# Sculpting a minibinder for a MarR family protein

A lone tryptophan stands out at this site, its broad indole ring set among helices that mix methionines and aromatic rings with charged side chains. It belongs to a MarR family protein from Eubacteriales, the target of an 80-residue minibinder. Every structure and effect described here came from a prediction, and no binding was measured.

Target sequence, possibly one domain of the protein: MTKEYVSRKLHSLSNLIMRYFDNSPIKKSLDQVTGTNGWIIGYLADHDDRVIYQKDLEKEFGITRSTASKVVNRMEQKGLIRRECVAEDARLRKLTLTPEAWDIFHKMEVDHTNLERKLMKGFSEEETEKLRGYIDRMYENMMQ

Starting binder: MPRRTLRLYPDNAVQLIAVLLVLDYLKGKYPDMEVRVEYDREKKELVVVVRATEDAIAQFFYLMGMAYRGMRIKAVEEEE

Modelled complex:
Amino acid sequence: MTKEYVSRKLHSLSNLIMRYFDNSPIKKSLDQVTGTNGWIIGYLADHDDRVIYQKDLEKEFGITRSTASKVVNRMEQKGLIRRECVAEDARLRKLTLTPEAWDIFHKMEVDHTNLERKLMKGFSEEETEKLRGYIDRMYENMMQ
Amino acid sequence: MPRRTLRLYPDNAVQLIAVLLVLDYLKGKYPDMEVRVEYDREKKELVVVVRATEDAIAQFFYLMGMAYRGMRIKAVEEEE
Repeated sequence: MTKEYVSRKLHSLSNLIMRYFDNSPIKKSLDQVTGTNGWIIGYLADHDDRVIYQKDLEKEFGITRSTASKVVNRMEQKGLIRRECVAEDARLRKLTLTPEAWDIFHKMEVDHTNLERKLMKGFSEEETEKLRGYIDRMYENMMQ
Repeated sequence: MPRRTLRLYPDNAVQLIAVLLVLDYLKGKYPDMEVRVEYDREKKELVVVVRATEDAIAQFFYLMGMAYRGMRIKAVEEEE
């Protein structure tokens, strides 16, 4: 019975997905360059459509101003983040990714695309849409 | 390495499950990581309390971003 439980299968699959990302060559390369700060690259890339300040990192990740300053300083020194003045207020510094960090982000996106291709190998487009719908129903059941 | 305490406030069951799945994976990699679910009586909220090294916490945020892109989890770091 336990191997037939959908919940067990989903938990096992989640662990395989985590292992895939955690063991990827880009993850290893990123850790060597950023130490533990690679997460900021994904965040800044995902919010490229708006201005991000250090305060936004503090709120989003629940870190102190001191911790956020250390992370931003390290990433700036490594040439991955740039602080730039904002026209409206010269005291404000927006955070942007450098071209090198964008290259890293694109490699992270390749990992995500490769995972999806591997995960869905052999599924038709119709089967994939049905699967998304089944997963959505499971989410809705857990939200009640 | 010194450990820090991070408090995570998932808004719903989906966020709670995602957080716990990533943390469960990381506990296998970081044996000194401690994770518990508490009820915050003052805020009337569930909170996932993580005590882990700075490195383990950074890996949590990385994996959350890769596996659950766009999911926002309120997080608060506490000093010991």

The starting binder relied mainly on two helices. Helix 1 ran past the target's H11, S14, M18 and D22 and reached M142 and M143 near its C-terminus. Helix 2 faced the tryptophan, W39, along with the target's F21, K27, L30 and M108. Each mutant was built from, and compared with, the working design: the best sequence up to that point.

## A58K

A58K left predicted binding essentially unchanged. The alanine, in helix 2, had only grazed the target's T36 and W39. Lysine lay against target D31 and T34 and hydrogen bonded to the D31 backbone. However, the binder shifted, and its helix 1 end lost touch with target M143 and H11, so gains and losses may have cancelled. Alanine stayed.

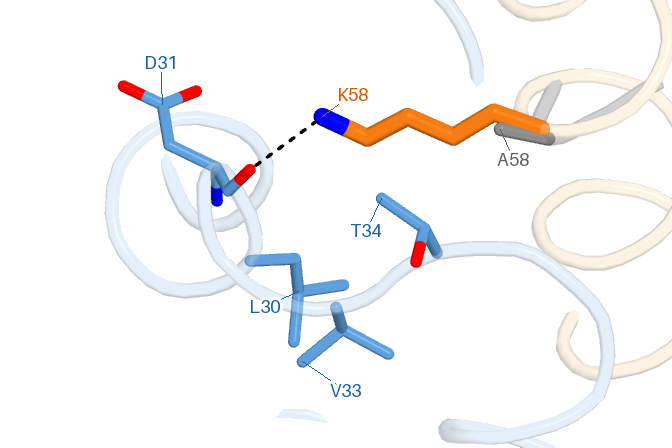
A58K near target L30, D31, V33 and T34, with the old binder overlaid on the new pose; the old side chain is gray, the new one orange and target residues blue. In every panel, a dashed line is a polar contact in that particular model; the text counts only contacts that most of the models share.

## E79H

The calculation was indifferent to E79H. Neither side chain at this strand 4 position made a lasting contact with the target. The binder did move, trading contacts with target M143 and F61 for ones with G35 and T36, but to no net benefit, and the mutation was not kept.

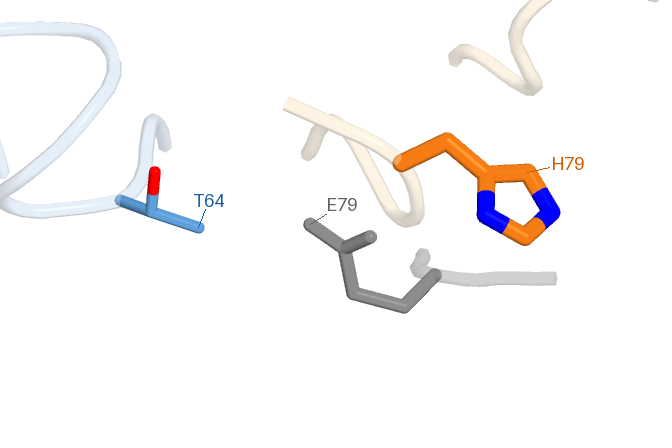
E79H with target T64.

## A67P

A67P was a poorer predicted binder and was dropped. Alanine had rested on target M18 from the end of helix 2, whereas the mutant could not be placed on the target with any certainty. Proline lacks the backbone NH needed for helical hydrogen bonding, so it may have distorted this last turn.

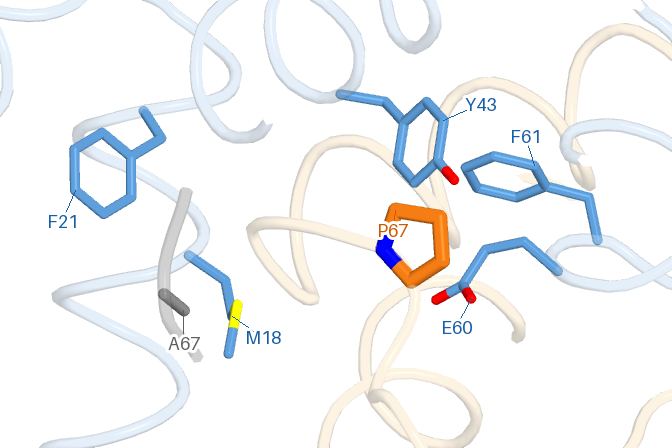
A67P overlaid on the earlier design's pose, with target M18, F21, Y43, E60 and F61.

## Q59F

Predicted affinity decreased with Q59F. The helix 2 glutamine had hydrogen bonded to target K27. Phenylalanine could not do so and leaned on target D22 instead, a poor partner for a nonpolar ring. The binder also shifted, pulling its Y62 off target W39 and parting the F61 rings of the two proteins. This charged patch seemed to suit glutamine, which was retained.

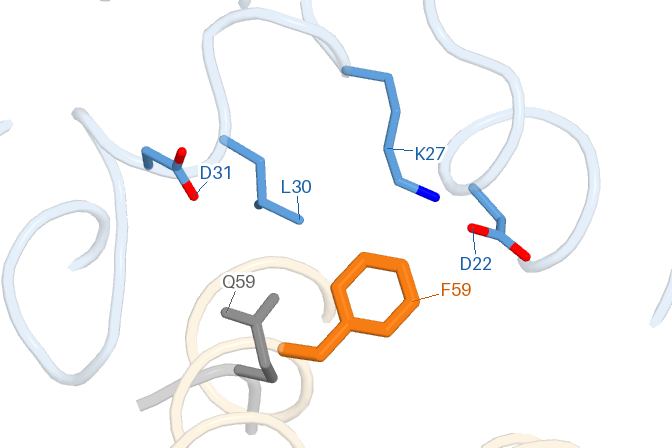
Q59F among target D22, K27, L30 and D31.

## A13P

Predicted binding improved with A13P. Both alanine and proline sat against target M142, so the contacts offered no explanation. Position 13 begins helix 1, where proline needs no backbone NH and can stiffen the first turn, which may have been its advantage. This mutant became the working design.

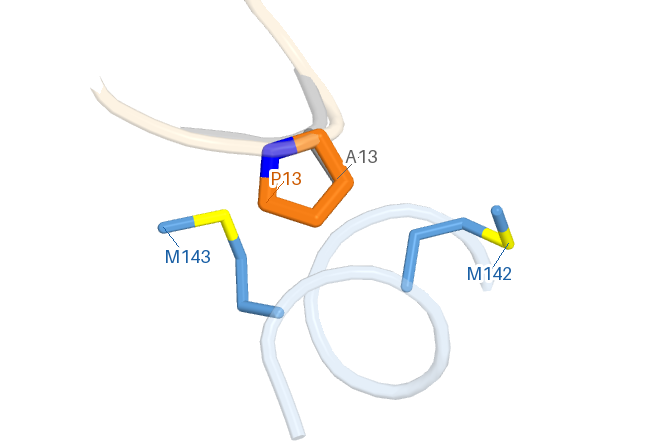
A13P beside target M142 and M143.

## F61I

F61I was disfavored by the calculation. The binder's F61, in helix 2, had nestled against W39 and the target's own F61. Isoleucine touched both as well, but the binder's M66 lost hold of target M108. A short, beta-branched side chain probably fitted these rings less well, and it is also less comfortable in a helix. It was discarded.

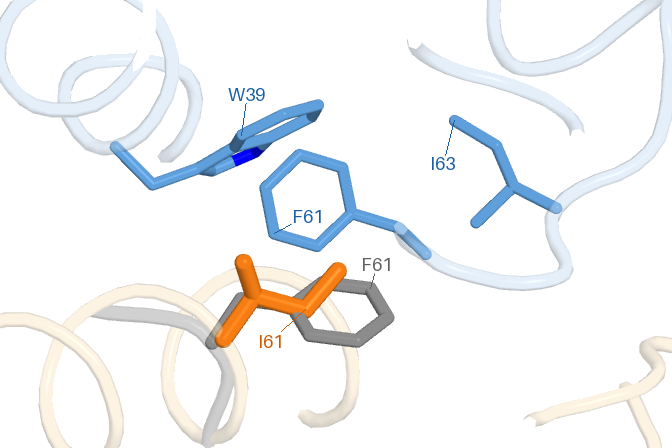
Binder F61I with target W39, F61 and I63.

## E77L

With E77L, predicted binding was reduced. The binder's E77, in strand 4, had formed a main-chain hydrogen bond with G62 in a target loop. In the mutant that bond was gone, leucine merely brushed target G62, I63 and T64, and the binder's Y62 left W39. Since leucine has the same backbone groups, the effect was presumably indirect, through how the strand sat. Glutamate remained.

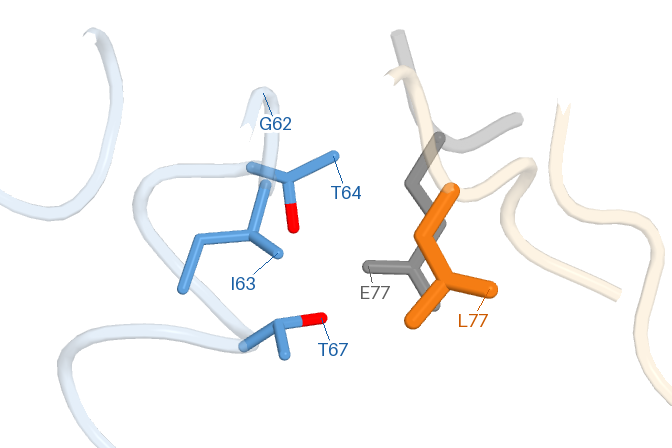
E77L alongside target G62, I63, T64 and T67.

## M66L

M66L brought a large decrease in predicted affinity. From helix 2, methionine had reached target F21, M108 and H112, while its backbone hydrogen bonded to H112. Leucine kept F21 and M108 but lost both interactions with the histidine. Although similarly hydrophobic, it is shorter and branched, and apparently could not follow the same path. The working design kept its methionine.

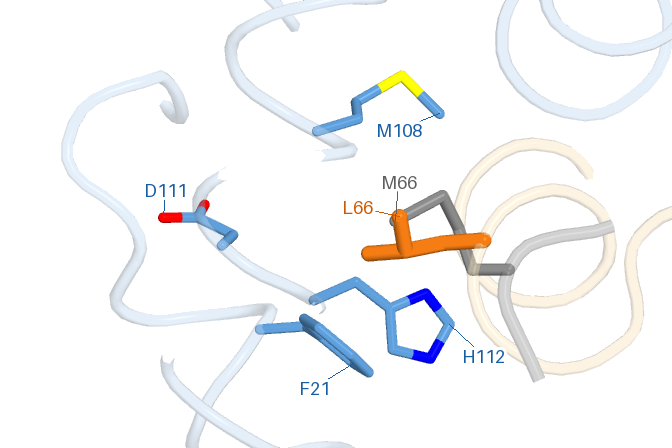
M66L with target F21, M108, D111 and H112.

## L6E

The calculation strongly disfavored L6E. The leucine, in strand 1, had hardly met target F61, and glutamate found no stable partner. Yet the binder moved, and helix 1 came away from target M142 and S14. Leucine may have supported the binder's own core, where a charge would be costly, though the interface contacts could not establish that. The mutation was rejected.

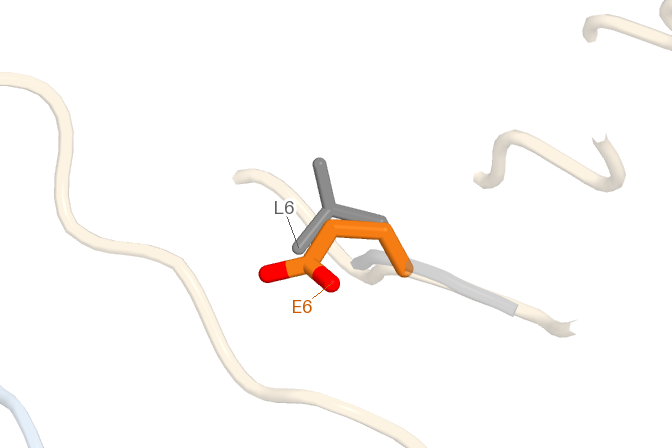
L6E, with the old binder overlaid on the new pose and no target residue near enough to draw.

## D55H

D55H made no appreciable difference to predicted binding. Aspartate and histidine each rested on target T36 from the early part of helix 2, suggesting that this contact did not depend on a negative charge. The working design stayed as it was.

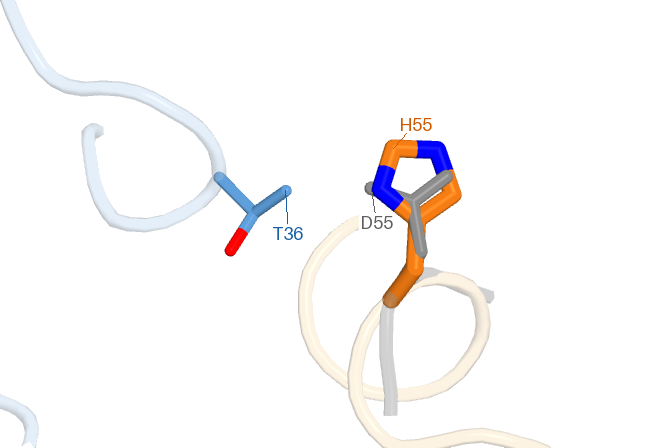
D55H next to target T36.

## F61R

F61R increased predicted affinity. Like phenylalanine, arginine lay against target W39 and F61, and it added a hydrogen bond to the backbone of target F61. Its long chain and flat guanidinium group can cover aromatic rings while donating hydrogen bonds, which plausibly explains why it fared differently from isoleucine. The gain came even though the binder's K29 now sat near the like-charged target K27. F61R joined A13P in the working design.

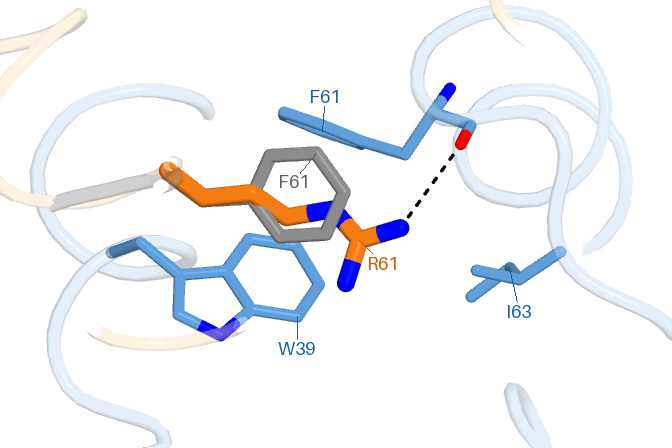
Binder F61R with target W39, F61 and I63.

## I17T

Predicted binding fell with I17T. The helix 1 isoleucine had been in only light contact with target M142, and threonine lost even that. So faint a contact hardly explained the result, but a smaller, polar residue may also have supported the helix less well. Isoleucine was kept.

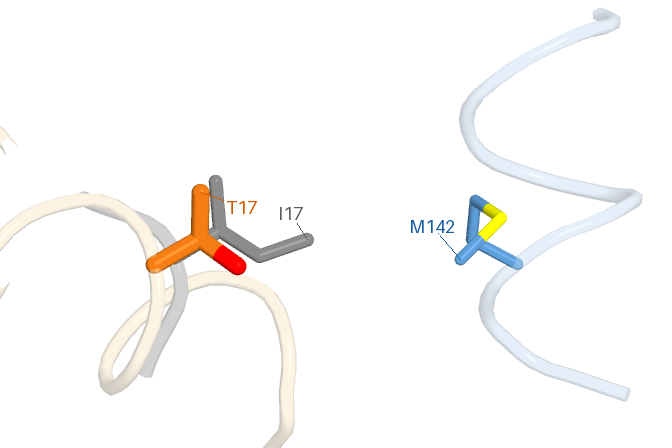
I17T near target M142.

## K43R

For K43R, predicted binding was about the same. This binder loop position had no consistent contact with the target as either lysine or arginine, and the swap preserved its charge. It was not carried forward.

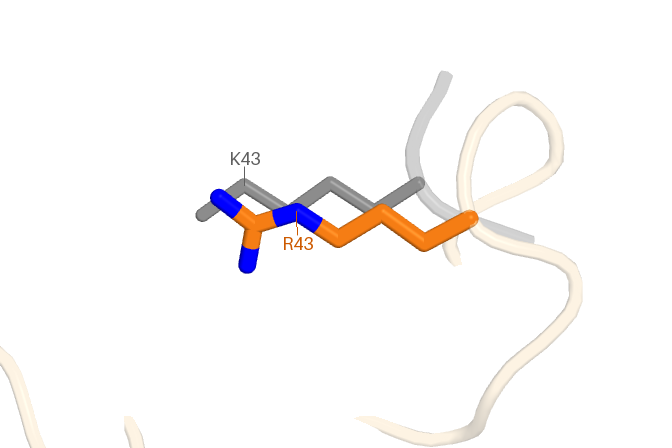
K43R, with no target residue close enough to be shown.

## M66T

M66T was a far poorer predicted binder. Threonine held on to target F21 and kept the backbone hydrogen bond to H112, but its side chain reached neither M108 nor H112. The binder's D55 and L63 also lost their contacts with target T36 and D22. Taken with M66L, this suggested that the backbone bond was not enough and that methionine's reach to H112 mattered. Methionine again stayed.

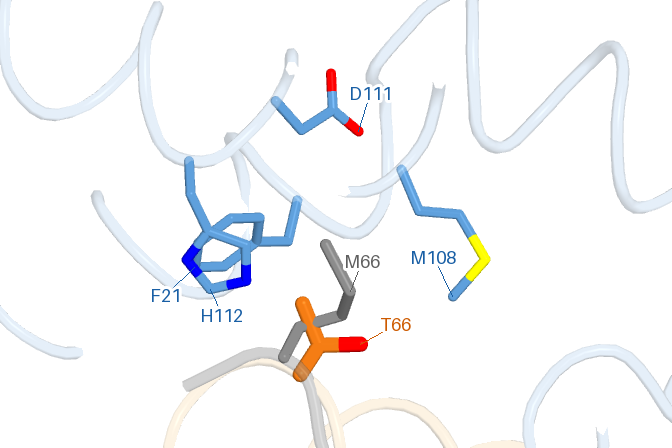
M66T with target F21, M108, D111 and H112.

## G65F

G65F was favored by the calculation. Glycine, with no side chain, had made no regular contact from this part of helix 2. The new ring settled against target G42, D46, F105 and M108, apparently filling a vacant, partly hydrophobic hollow. Replacing a flexible glycine may also have steadied the helix. Some packing was lost elsewhere, including that of binder Y62 on W39 and binder L63 on D22, but the mutation entered the working design.

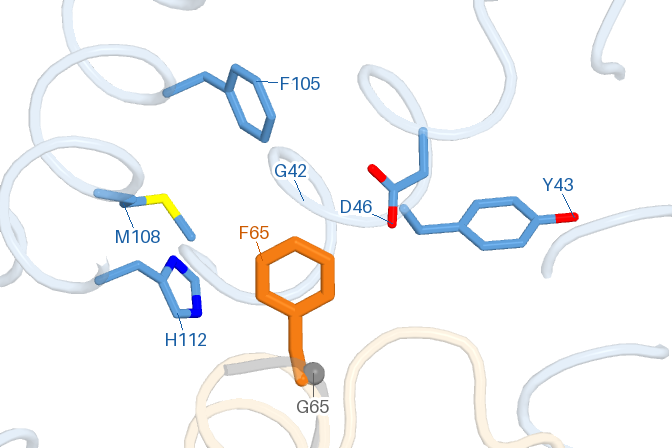
G65F amid target G42, Y43, D46, F105, M108 and H112.

## Y62L

Predicted affinity decreased sharply with Y62L. The helix 2 tyrosine had lain across target K27 and L30. Leucine touched both and W39 too, but its neighbors suffered: binder F65 left target D46, and binder M66 lost both M108 and its hydrogen bond to H112. The larger ring may therefore have held the helix in the right position for those contacts. Tyrosine was retained.

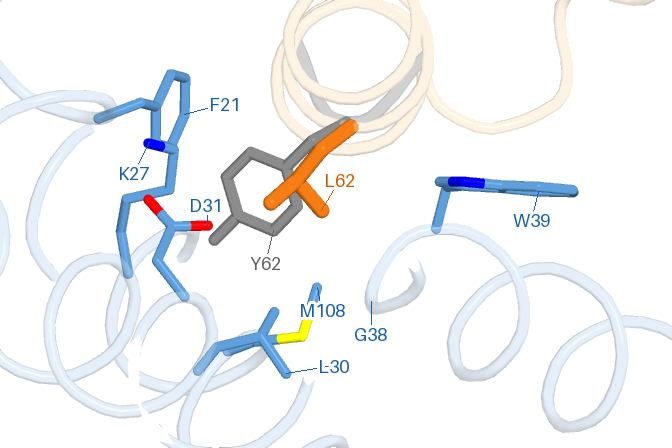
Y62L with target F21, K27, L30, D31, G38, W39 and M108.

## A13P+F61R+G65F

The best design overall carried A13P+F61R+G65F. It was a far better predicted binder than the starting sequence, and its interface was modelled with confidence.

Final binder: MPRRTLRLYPDNPVQLIAVLLVLDYLKGKYPDMEVRVEYDREKKELVVVVRATEDAIAQFRYLMFMAYRGMRIKAVEEEE

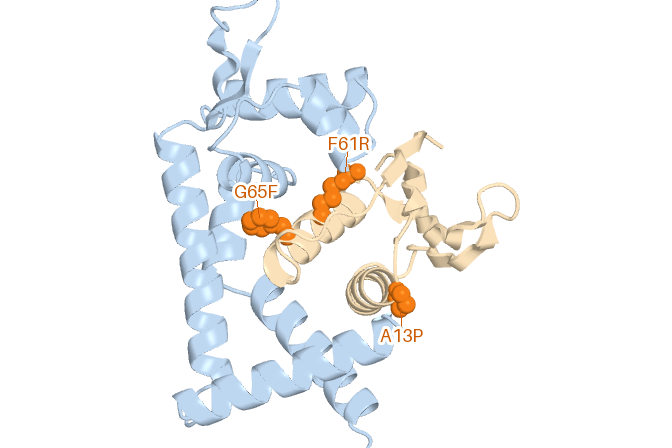
The whole final complex, with the target pale blue, the binder pale orange and the side chains that differ from the start as orange spheres.

## What this target wants

The predictions favored a closely fitted helix 2. They preferred arginine at binder position 61, covering target W39 and F61 while hydrogen bonding to the backbone, and a large ring at 62, across target K27 and L30. Position 65 benefited from an aromatic side chain beside target F105 and M108. Position 66 did best with long, unbranched methionine spanning target F21, M108 and H112, and position 59 with a polar partner for target K27.

Around this center, the calculation favored proline at the start of helix 1, hydrophobic residues at binder positions 6 and 17, and glutamate at 77, whose backbone paired with target G62. The final model also placed binder L21, V22 and Y25 along target H11, S14, M18 and R19, with salt bridges from binder K29 to target D22, R69 to D46 and E109, and R72 to E60. These were never mutated, so their individual worth remained untested.

The predictions argued most strongly against shortening the side chains at binder positions 62 and 66 or placing an acid at 6. They also disfavored proline at 67, isoleucine at 61, threonine at 17 and nonpolar replacements at 59 and 77. The substitutions tried at 43, 55, 58 and 79 made little predicted difference.